Editing a nanobody against a putative bacterial transcriptional regulator

The target was a putative transcriptional regulator from Gammaproteobacteria, possibly a single domain of the full protein. The site comprised a helix bearing several hydrophobic side chains, together with neighbouring strands and loops.

Target sequence: MDLGQRVARVKQQNIALKPKEFQLLLLLVQNQGRVFHRDELLNKIWGYEAFPSTRTVDNHILHLRQKLPSLNIETHRGVGYRLREEQK

Starting nanobody: EVQLVESGGGLVQPGGSLRLSCAASGYTVSSNTMGWYRQAPGKGREFVAAIFTTGLTAYADSVKGRFTISRDNSKNTVYLQMNSLRAEDTAVYYCAAWERGGIEPAYWGQGTQVTVSS

This is the structural model for those sequences.
């Protein structure tokens, strides 16, 4: 249908992300191990948008988990989220 | 001084392919997140693809399955392979680079024009 064979596979890393999902992932990956408060994430990524709430953050985290199930995104209840470091 | 220089743009028929290159100087491709944005006439600049230091790649929904971002660390260069091109892919394509801690690109190339037309 829409896939060329050669674009389908380079190390299982071809993940389609919406713009805010990309920015959320970027912030988490650059700061692995750090717990981000939901308000901090909302401010850093959506900052000047008048209507987003912290539920917008939660929905984006849900979508990242669905799209990238191997990532260890940890919920810190009542606070926010962190990407757990992986041992190598 | 950080410089990002794009090349590989041009005129191509629908269904065709192009490979864009972004050569970096003053900036280490392998140690940073890099990506591509595009801007169509009369529209804002939109995200296309990125490659993270971990090797993870991310794409906009509109290009998934057709475009592939990659890098060659020995040449300090990032590539965008564009296949199955459509008229709506017509835009100026910009190489983008981030600094640690930033969610918006810190550095941009001058852009290379891609035109998909019969």
């Amino acid at each position: 249908m829409d896939l060329g064979q050669r674009v389908a596979r380079v190390k299982q890393q071809n993940i389609a992300l919406k713009p805010k999902e990309f920015q959320l992932l970027l912030l988490l990956v650059q700061n692995q191990g750090r717990v981000f408060h939901r308000d901090e994430l909302l401010n850093k990524i959506w900052g000047y948008e008048a209507f987003p709430s912290t539920r917008t953050v939660d929905n984006h985290i849900l979508h990242l988990r669905q799209k990238l199930p191997s990532l260890n995104i940890e919920t810190h209840r009542g606070v926010g989220y962190r990407l757990r470091e992986e041992q190598k | 001084e950080v410089q990002l220089v794009e090349s590989g743009g041009g005129l191509v028929q629908p269904g065709g392919s192009l490979r864009l290159s972004c050569a970096a100087s003053g900036y280490t491709v392998s140690s940073n997140t890099m990506g591509w944005y595009r801007q169509a006439p009369g529209k804002g600049r939109e995200f296309v693809a990125a490659i993270f230091t971990t090797g993870l790649t991310a794409y906009a929904d509109s290009v998934k399955g057709r475009f592939t971002i990659s890098r060659d660390n020995s040449k300090n260069t990032v590539y965008l392979q564009m296949n199955s091109l459509r008229a709506e892919d017509t835009a100026v394509y910009y190489c983008a680079a981030w600094e640690r801690g930033g969610i918006e690109p810190a550095y941009w190339g001058q852009g290379t024009q891609v035109t998909v037309s019969s």

The target's helical face ran from F22 to Q30, and a polar loop, K11 to N14, led into a strand at I15 to L17. Residues are numbered sequentially along each chain, without an antibody numbering scheme. All structures and outcomes were computed rather than measured, with each edit's effect inferred from the predicted interface.

1. T53S and A58V, both in CDR2, raised predicted affinity over the starting nanobody, which the model had been unable to place reliably. V58 lay against target I15, L17 and F22, a hydrophobic patch between strand and helix, while S53 made no consistent contact. Valine's extra methyl groups were a plausible source of the gain, but the edits were not separated. Both were kept, making this the current lead.

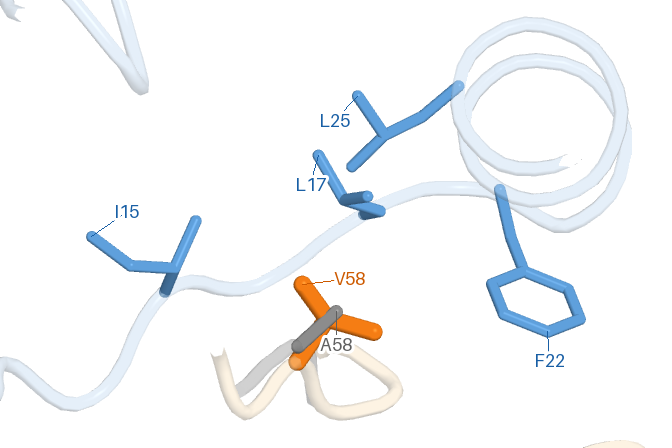
A58V beside target I15, L17, F22 and L25, with the old side chain gray, the new one orange and target residues blue. Only one of the repeated predictions is pictured each time, with dashes for its possible hydrogen bonds; the text goes by what most predictions agree on, which may be fewer bonds.

2. V58A with I103L in CDR3 made the nanobody less likely to bind, by the model. Alanine still reached target L17 but lost I15 and F22. L103 kept target L27, exchanged I45 for L26 and added a backbone hydrogen bond to Q23. Thinner packing at binder position 58 may have outweighed those additions, and neither edit was kept.

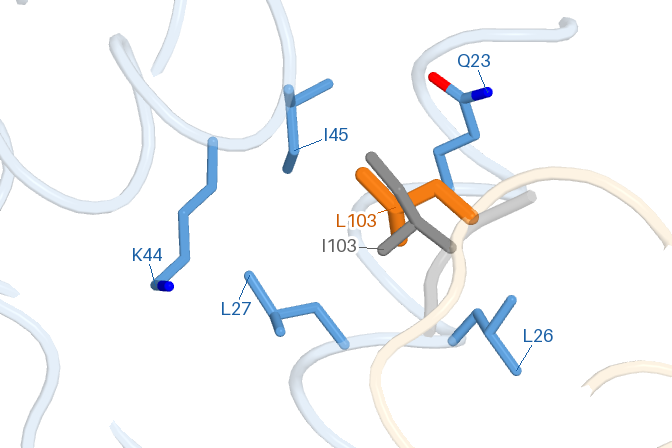
I103L with target Q23, L26, L27, K44 and I45.

3. With T57S and Y59I, predicted affinity was higher. T57 had only grazed the target, whereas S57 formed main-chain hydrogen bonds with target Q12, N14 and I15 and also bonded to Q13. I59 preserved tyrosine's backbone pairing with target I15 and L17 and extended its packing from N14 to A16. The smaller side chains probably let CDR2 lie closer along the target strand, and both joined the current lead.

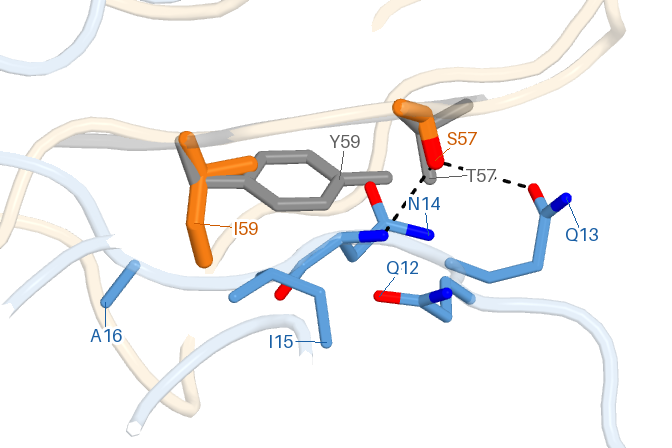
T57S and Y59I along target Q12 to A16.

4. L56Q in CDR2 made binding more likely, by the model. Leucine had rested against target Q12 and L68, while glutamine only brushed K11, Q12, Q13 and S70. The benefit seemed to arise elsewhere: binder T33, T54 and D61 gained hydrogen bonds to target Q30, K11 and L17, respectively, although CDR3 gave up bonds to target Q23 and Q30. Q56 was carried forward.

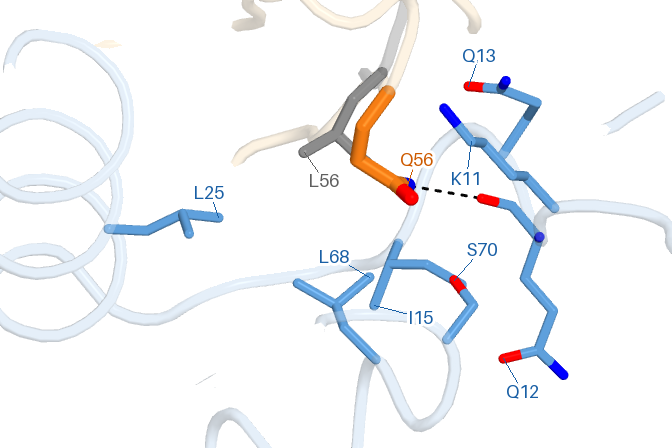
L56Q near target K11, Q12, Q13, L68 and S70.

5. S53N left predicted affinity about the same. Serine and asparagine both made only glancing contact with target V29 and Q32, suggesting that this CDR2 position sat at the rim, with room for either small polar group. The current lead kept serine.

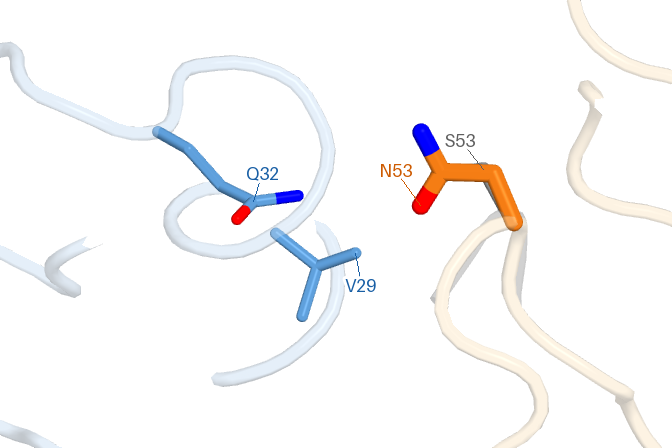
S53N beside target V29 and Q32.

6. G55F and I59S together gave much lower predicted affinity and were dropped. Glycine's backbone hydrogen bond to target Q13 disappeared, and phenylalanine found no lasting partner. S59 maintained the strand pairing but no longer covered target A16. Either added bulk in the CDR2 turn or reduced packing along the strand could have been responsible.

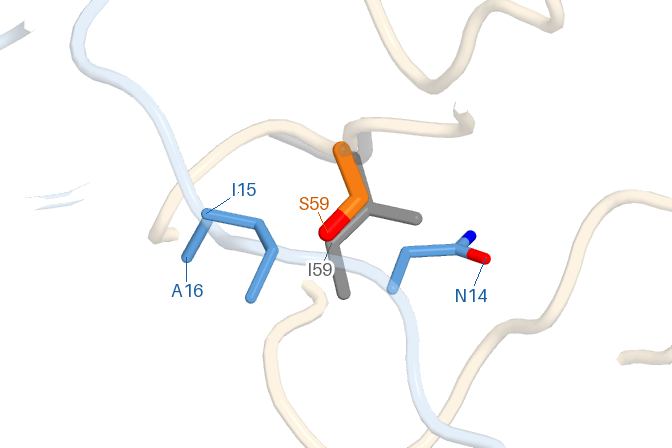
I59S beside target N14, I15 and A16.

7. S57N paired with G101Y was far less likely to bind, by the model. The nanobody shifted, and residue 57 left target Q13, N14 and I15 to pair with R9. In CDR3, Y101 met target N31, R34 and K44 in place of glycine's main-chain bond with Q30. The new contacts apparently could not make up for the disrupted strand pairing, and both edits were discarded.

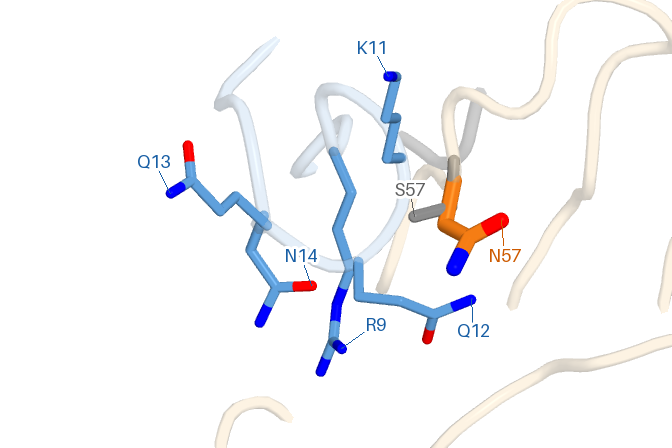
S57N with target R9, K11, Q12, Q13 and N14.

8. Q56F sharply lowered predicted affinity. The ring packed against target I15, L25 and L68, a seemingly good chemical match, but the hydrogen bonds that binder T33, T54 and D61 had gained with glutamine were lost. Leucine had lacked them too, suggesting that a hydrophobic residue here drew CDR2 into a less favorable position. Glutamine stayed.

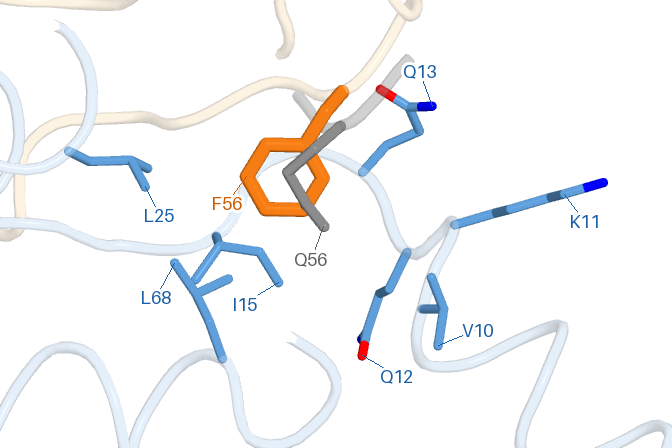
Q56F among target K11, Q12, I15, L25 and L68.

9. After S57Q and W98F, predicted affinity was essentially unchanged. Q57 retained main-chain pairing with target N14 and I15, which may have mattered more than the identity of its side chain. In CDR3, the smaller ring of F98 held target L26 but lost F22, while binder I103 picked up contact with target L26. Neither edit was adopted.

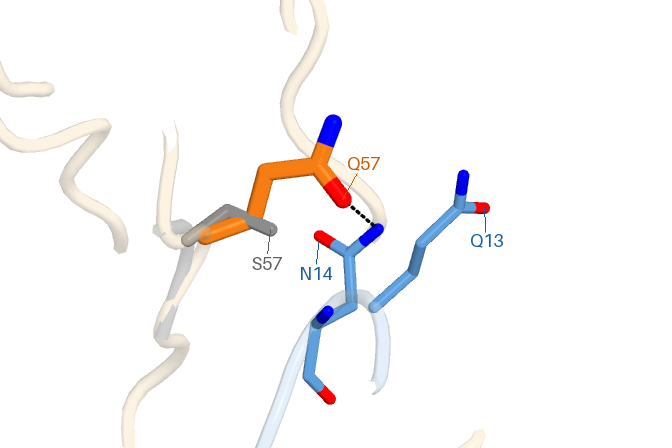
S57Q beside target Q13 and N14.

10. G101Q made the design less likely to bind, by the model. Glycine had bonded backbone to backbone with target Q30, which glutamine scarcely reached, and binder T33 also lost its hydrogen bond to that residue. Glycine permits backbone angles that other residues disfavor, and CDR3 may have needed that freedom to approach the end of the helix. G101 was retained.

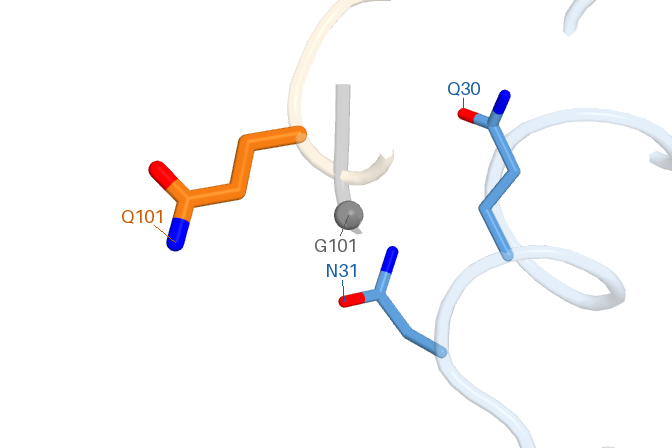
G101Q near target Q30 and N31.

11. Combining F52Y with G55P lowered predicted affinity. Y52 kept phenylalanine's contacts with target F22, L25, L26 and V29 and added a hydrogen bond to the F22 backbone. Proline, which is rigid and has no amide hydrogen, lost glycine's bond to target Q13, and binder T54 and S57 also lost bonds to that loop. This pointed toward proline without isolating it, and neither edit was kept.

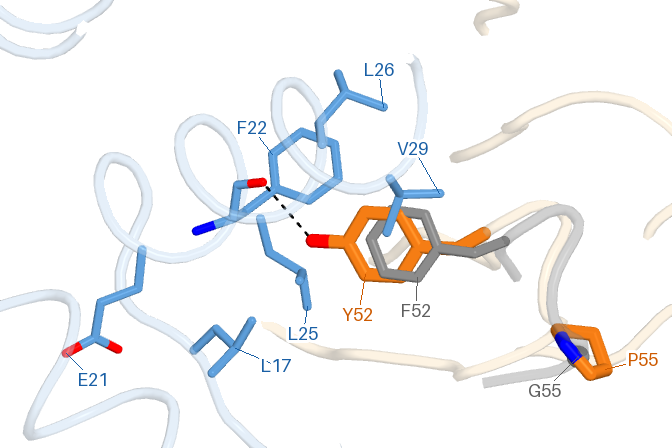
F52Y and G55P with target F22, L25, L26 and V29.

12. I59Y, a return to the starting residue, made binding far less likely, by the model. Pairing with target I15 and L17 survived, but packing on A16 did not, and binder T54, G55 and S57 lost hydrogen bonds to target K11 and Q13. This single edit showed that isoleucine mattered in its own right, perhaps because its compact, branched side chain seated CDR2 against the strand. I59 stayed.

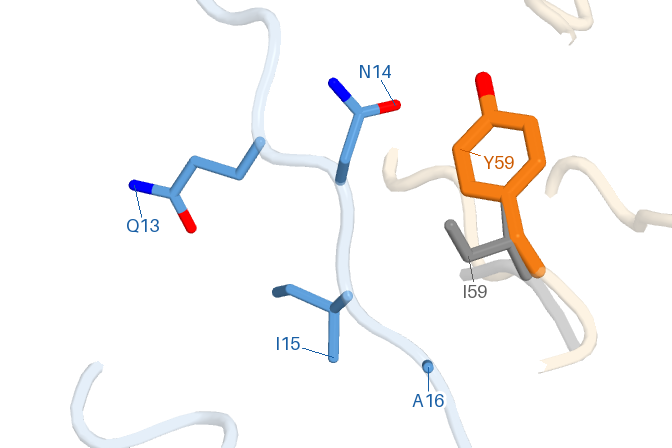
I59Y along target Q13 to A16.

13. Predicted affinity was much lower when V58A and I59Y were made together. V58 had packed against target L17 and F22, and I59 against N14 and A16, but the variant could not be placed reliably, so there were no new contacts to compare. The current lead was unchanged.

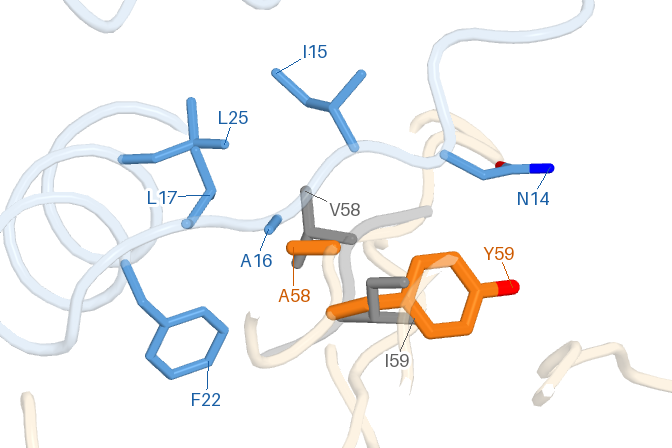
V58A and I59Y with target N14, A16, L17 and F22.

14. V58A and I103L, now tried with Q56, S57 and I59 in place, gave much lower predicted affinity. A58 still touched target L17 and F22, and L103 added L26 and I45 to the existing L27 contact. However, the nanobody moved, and its T33, T54 and G55 lost their hydrogen bonds. The local packing did not explain that movement, and the pair was again dropped.

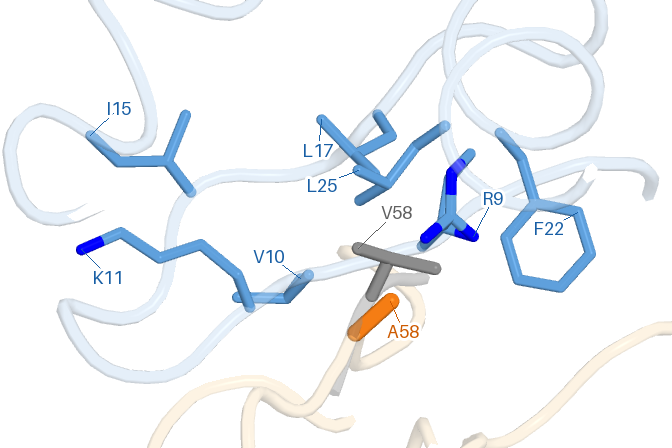
V58A near target I15, L17, F22 and L25.

15. With T54N in CDR2, the design was about as likely to bind, by the model. A backbone hydrogen bond to target K11 became a packing contact. Binder Q56 gained a bond to target Q12, while binder F52 lost contact with target L26. These changes may have balanced out, and threonine remained.

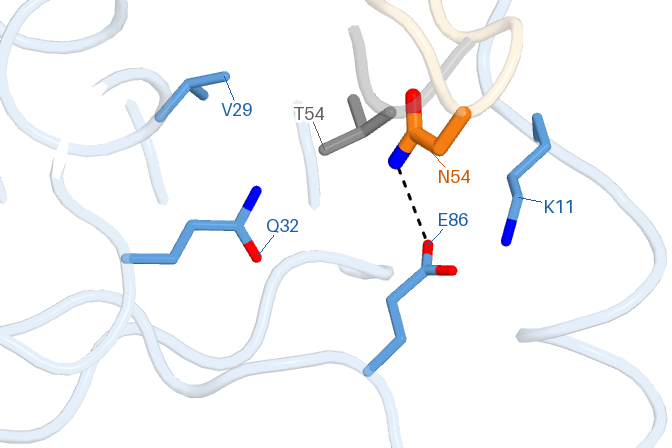
T54N with target K11, V29, Q32 and E86.

16. F52R left predicted affinity far lower. Phenylalanine had covered target F22, L25, L26 and V29, and with arginine the model found no dependable binding arrangement. A charged group was probably too costly to bury against this nonpolar helical face, so F52 was retained.

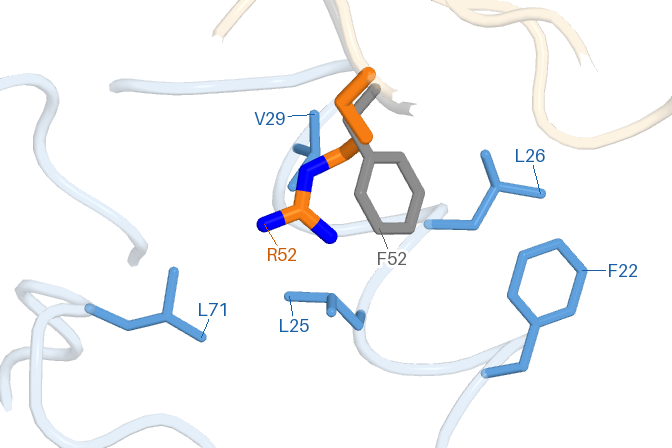
F52R laid onto the earlier design's pose, with target F22, L25, L26, V29 and L71.

17. The V58D variant was far less likely to bind, by the model. Valine had fitted against target L17 and F22, whereas aspartate yielded no trustworthy complex. The two residues are similar in size, so the likely problem was stripping water from a carboxylate in a hydrophobic patch. Valine stayed.

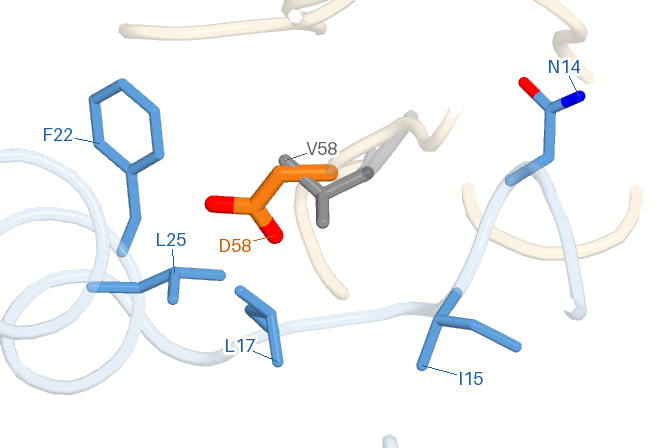
V58D laid onto the earlier design's pose, with target I15, L17, F22 and L25.

18. R100M and G101M in CDR3 lowered predicted affinity greatly. M100 traded arginine's slight contact with target Q30 for N31, and M101 reached target F36 and K44 at the expense of glycine's bond with Q30. Across the interface, binder I59 and D61 lost their pairing with target L17, suggesting that rearranging CDR3 had loosened CDR2. Both edits were discarded.

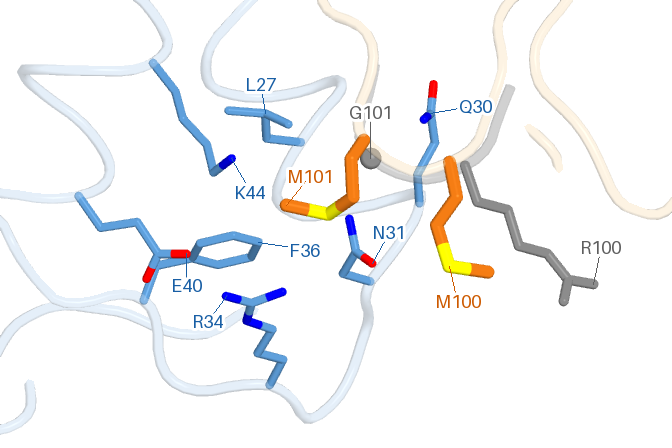
R100M and G101M, with the old binder laid onto the new pose, near target Q30, N31, F36 and K44.

19. G102N in CDR3 gave higher predicted affinity. Asparagine made a backbone hydrogen bond to target Q30 just as glycine had, so its own contacts did not explain the gain. Elsewhere, binder S53 bonded to target Q32, and binder T54 and Q56 reached target L71, while binder D61 and W98 lost contacts with target L17 and F22, respectively. A subtle resettling may have helped, and N102 was kept.

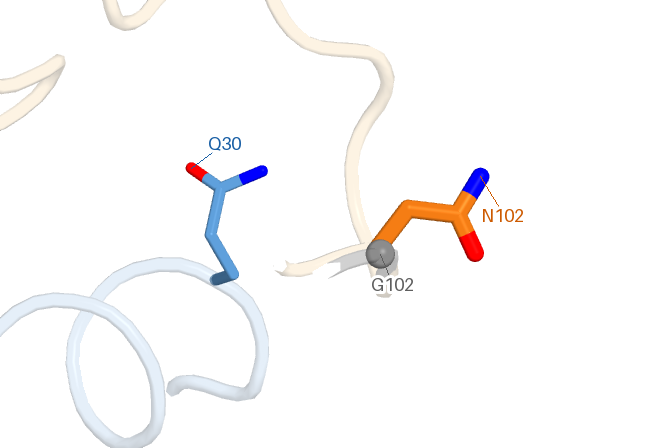
G102N beside target Q30.

The best design came from trial 19 and carried T53S, L56Q, T57S, A58V, Y59I and G102N. Its predicted affinity was far higher than that of the starting nanobody, and its interface was modelled with confidence.

Final nanobody: EVQLVESGGGLVQPGGSLRLSCAASGYTVSSNTMGWYRQAPGKGREFVAAIFSTGQSVIADSVKGRFTISRDNSKNTVYLQMNSLRAEDTAVYYCAAWERGNIEPAYWGQGTQVTVSS

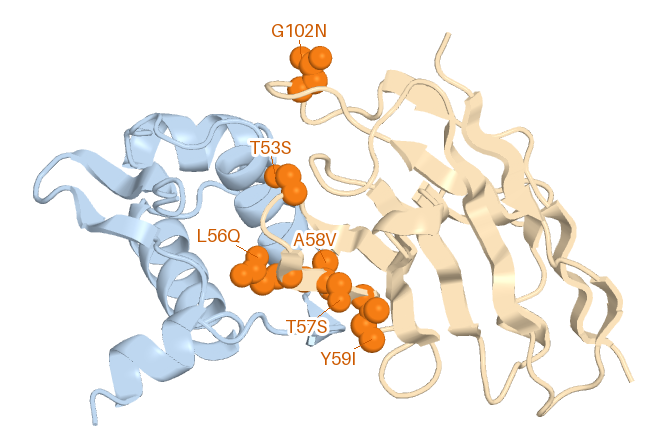
The whole final complex, with the target pale blue, the binder pale orange and side chains that differ from the start as orange spheres.

The predictions favored a binder that paired its CDR2 backbone with the target strand and covered the adjacent helix with nonpolar side chains. That meant an aromatic ring at binder position 52 against target F22, L25, L26 and V29, valine at 58 against target L17 and F22, and isoleucine at 59 over target A16. Serine at 57 supplied backbone pairing, which glutamine could also support, and polar glutamine suited 56. In CDR3, W98 and I103 lay against the helix around target L26, while glycine at 101 and asparagine at 102 bonded to target Q30 through their backbones. Binder positions 53 and 54 tolerated small polar substitutions.

The predictions argued against charge at binder positions 52 and 58, large hydrophobic residues at 56, tyrosine at 59 and replacement of G101. Replacing binder G55 or shrinking V58 to alanine also fared poorly, though these were tested only alongside other edits. Extra side-chain packing generally did not help when it came with the loss of hydrogen bonds to the target's loop, strand and Q30.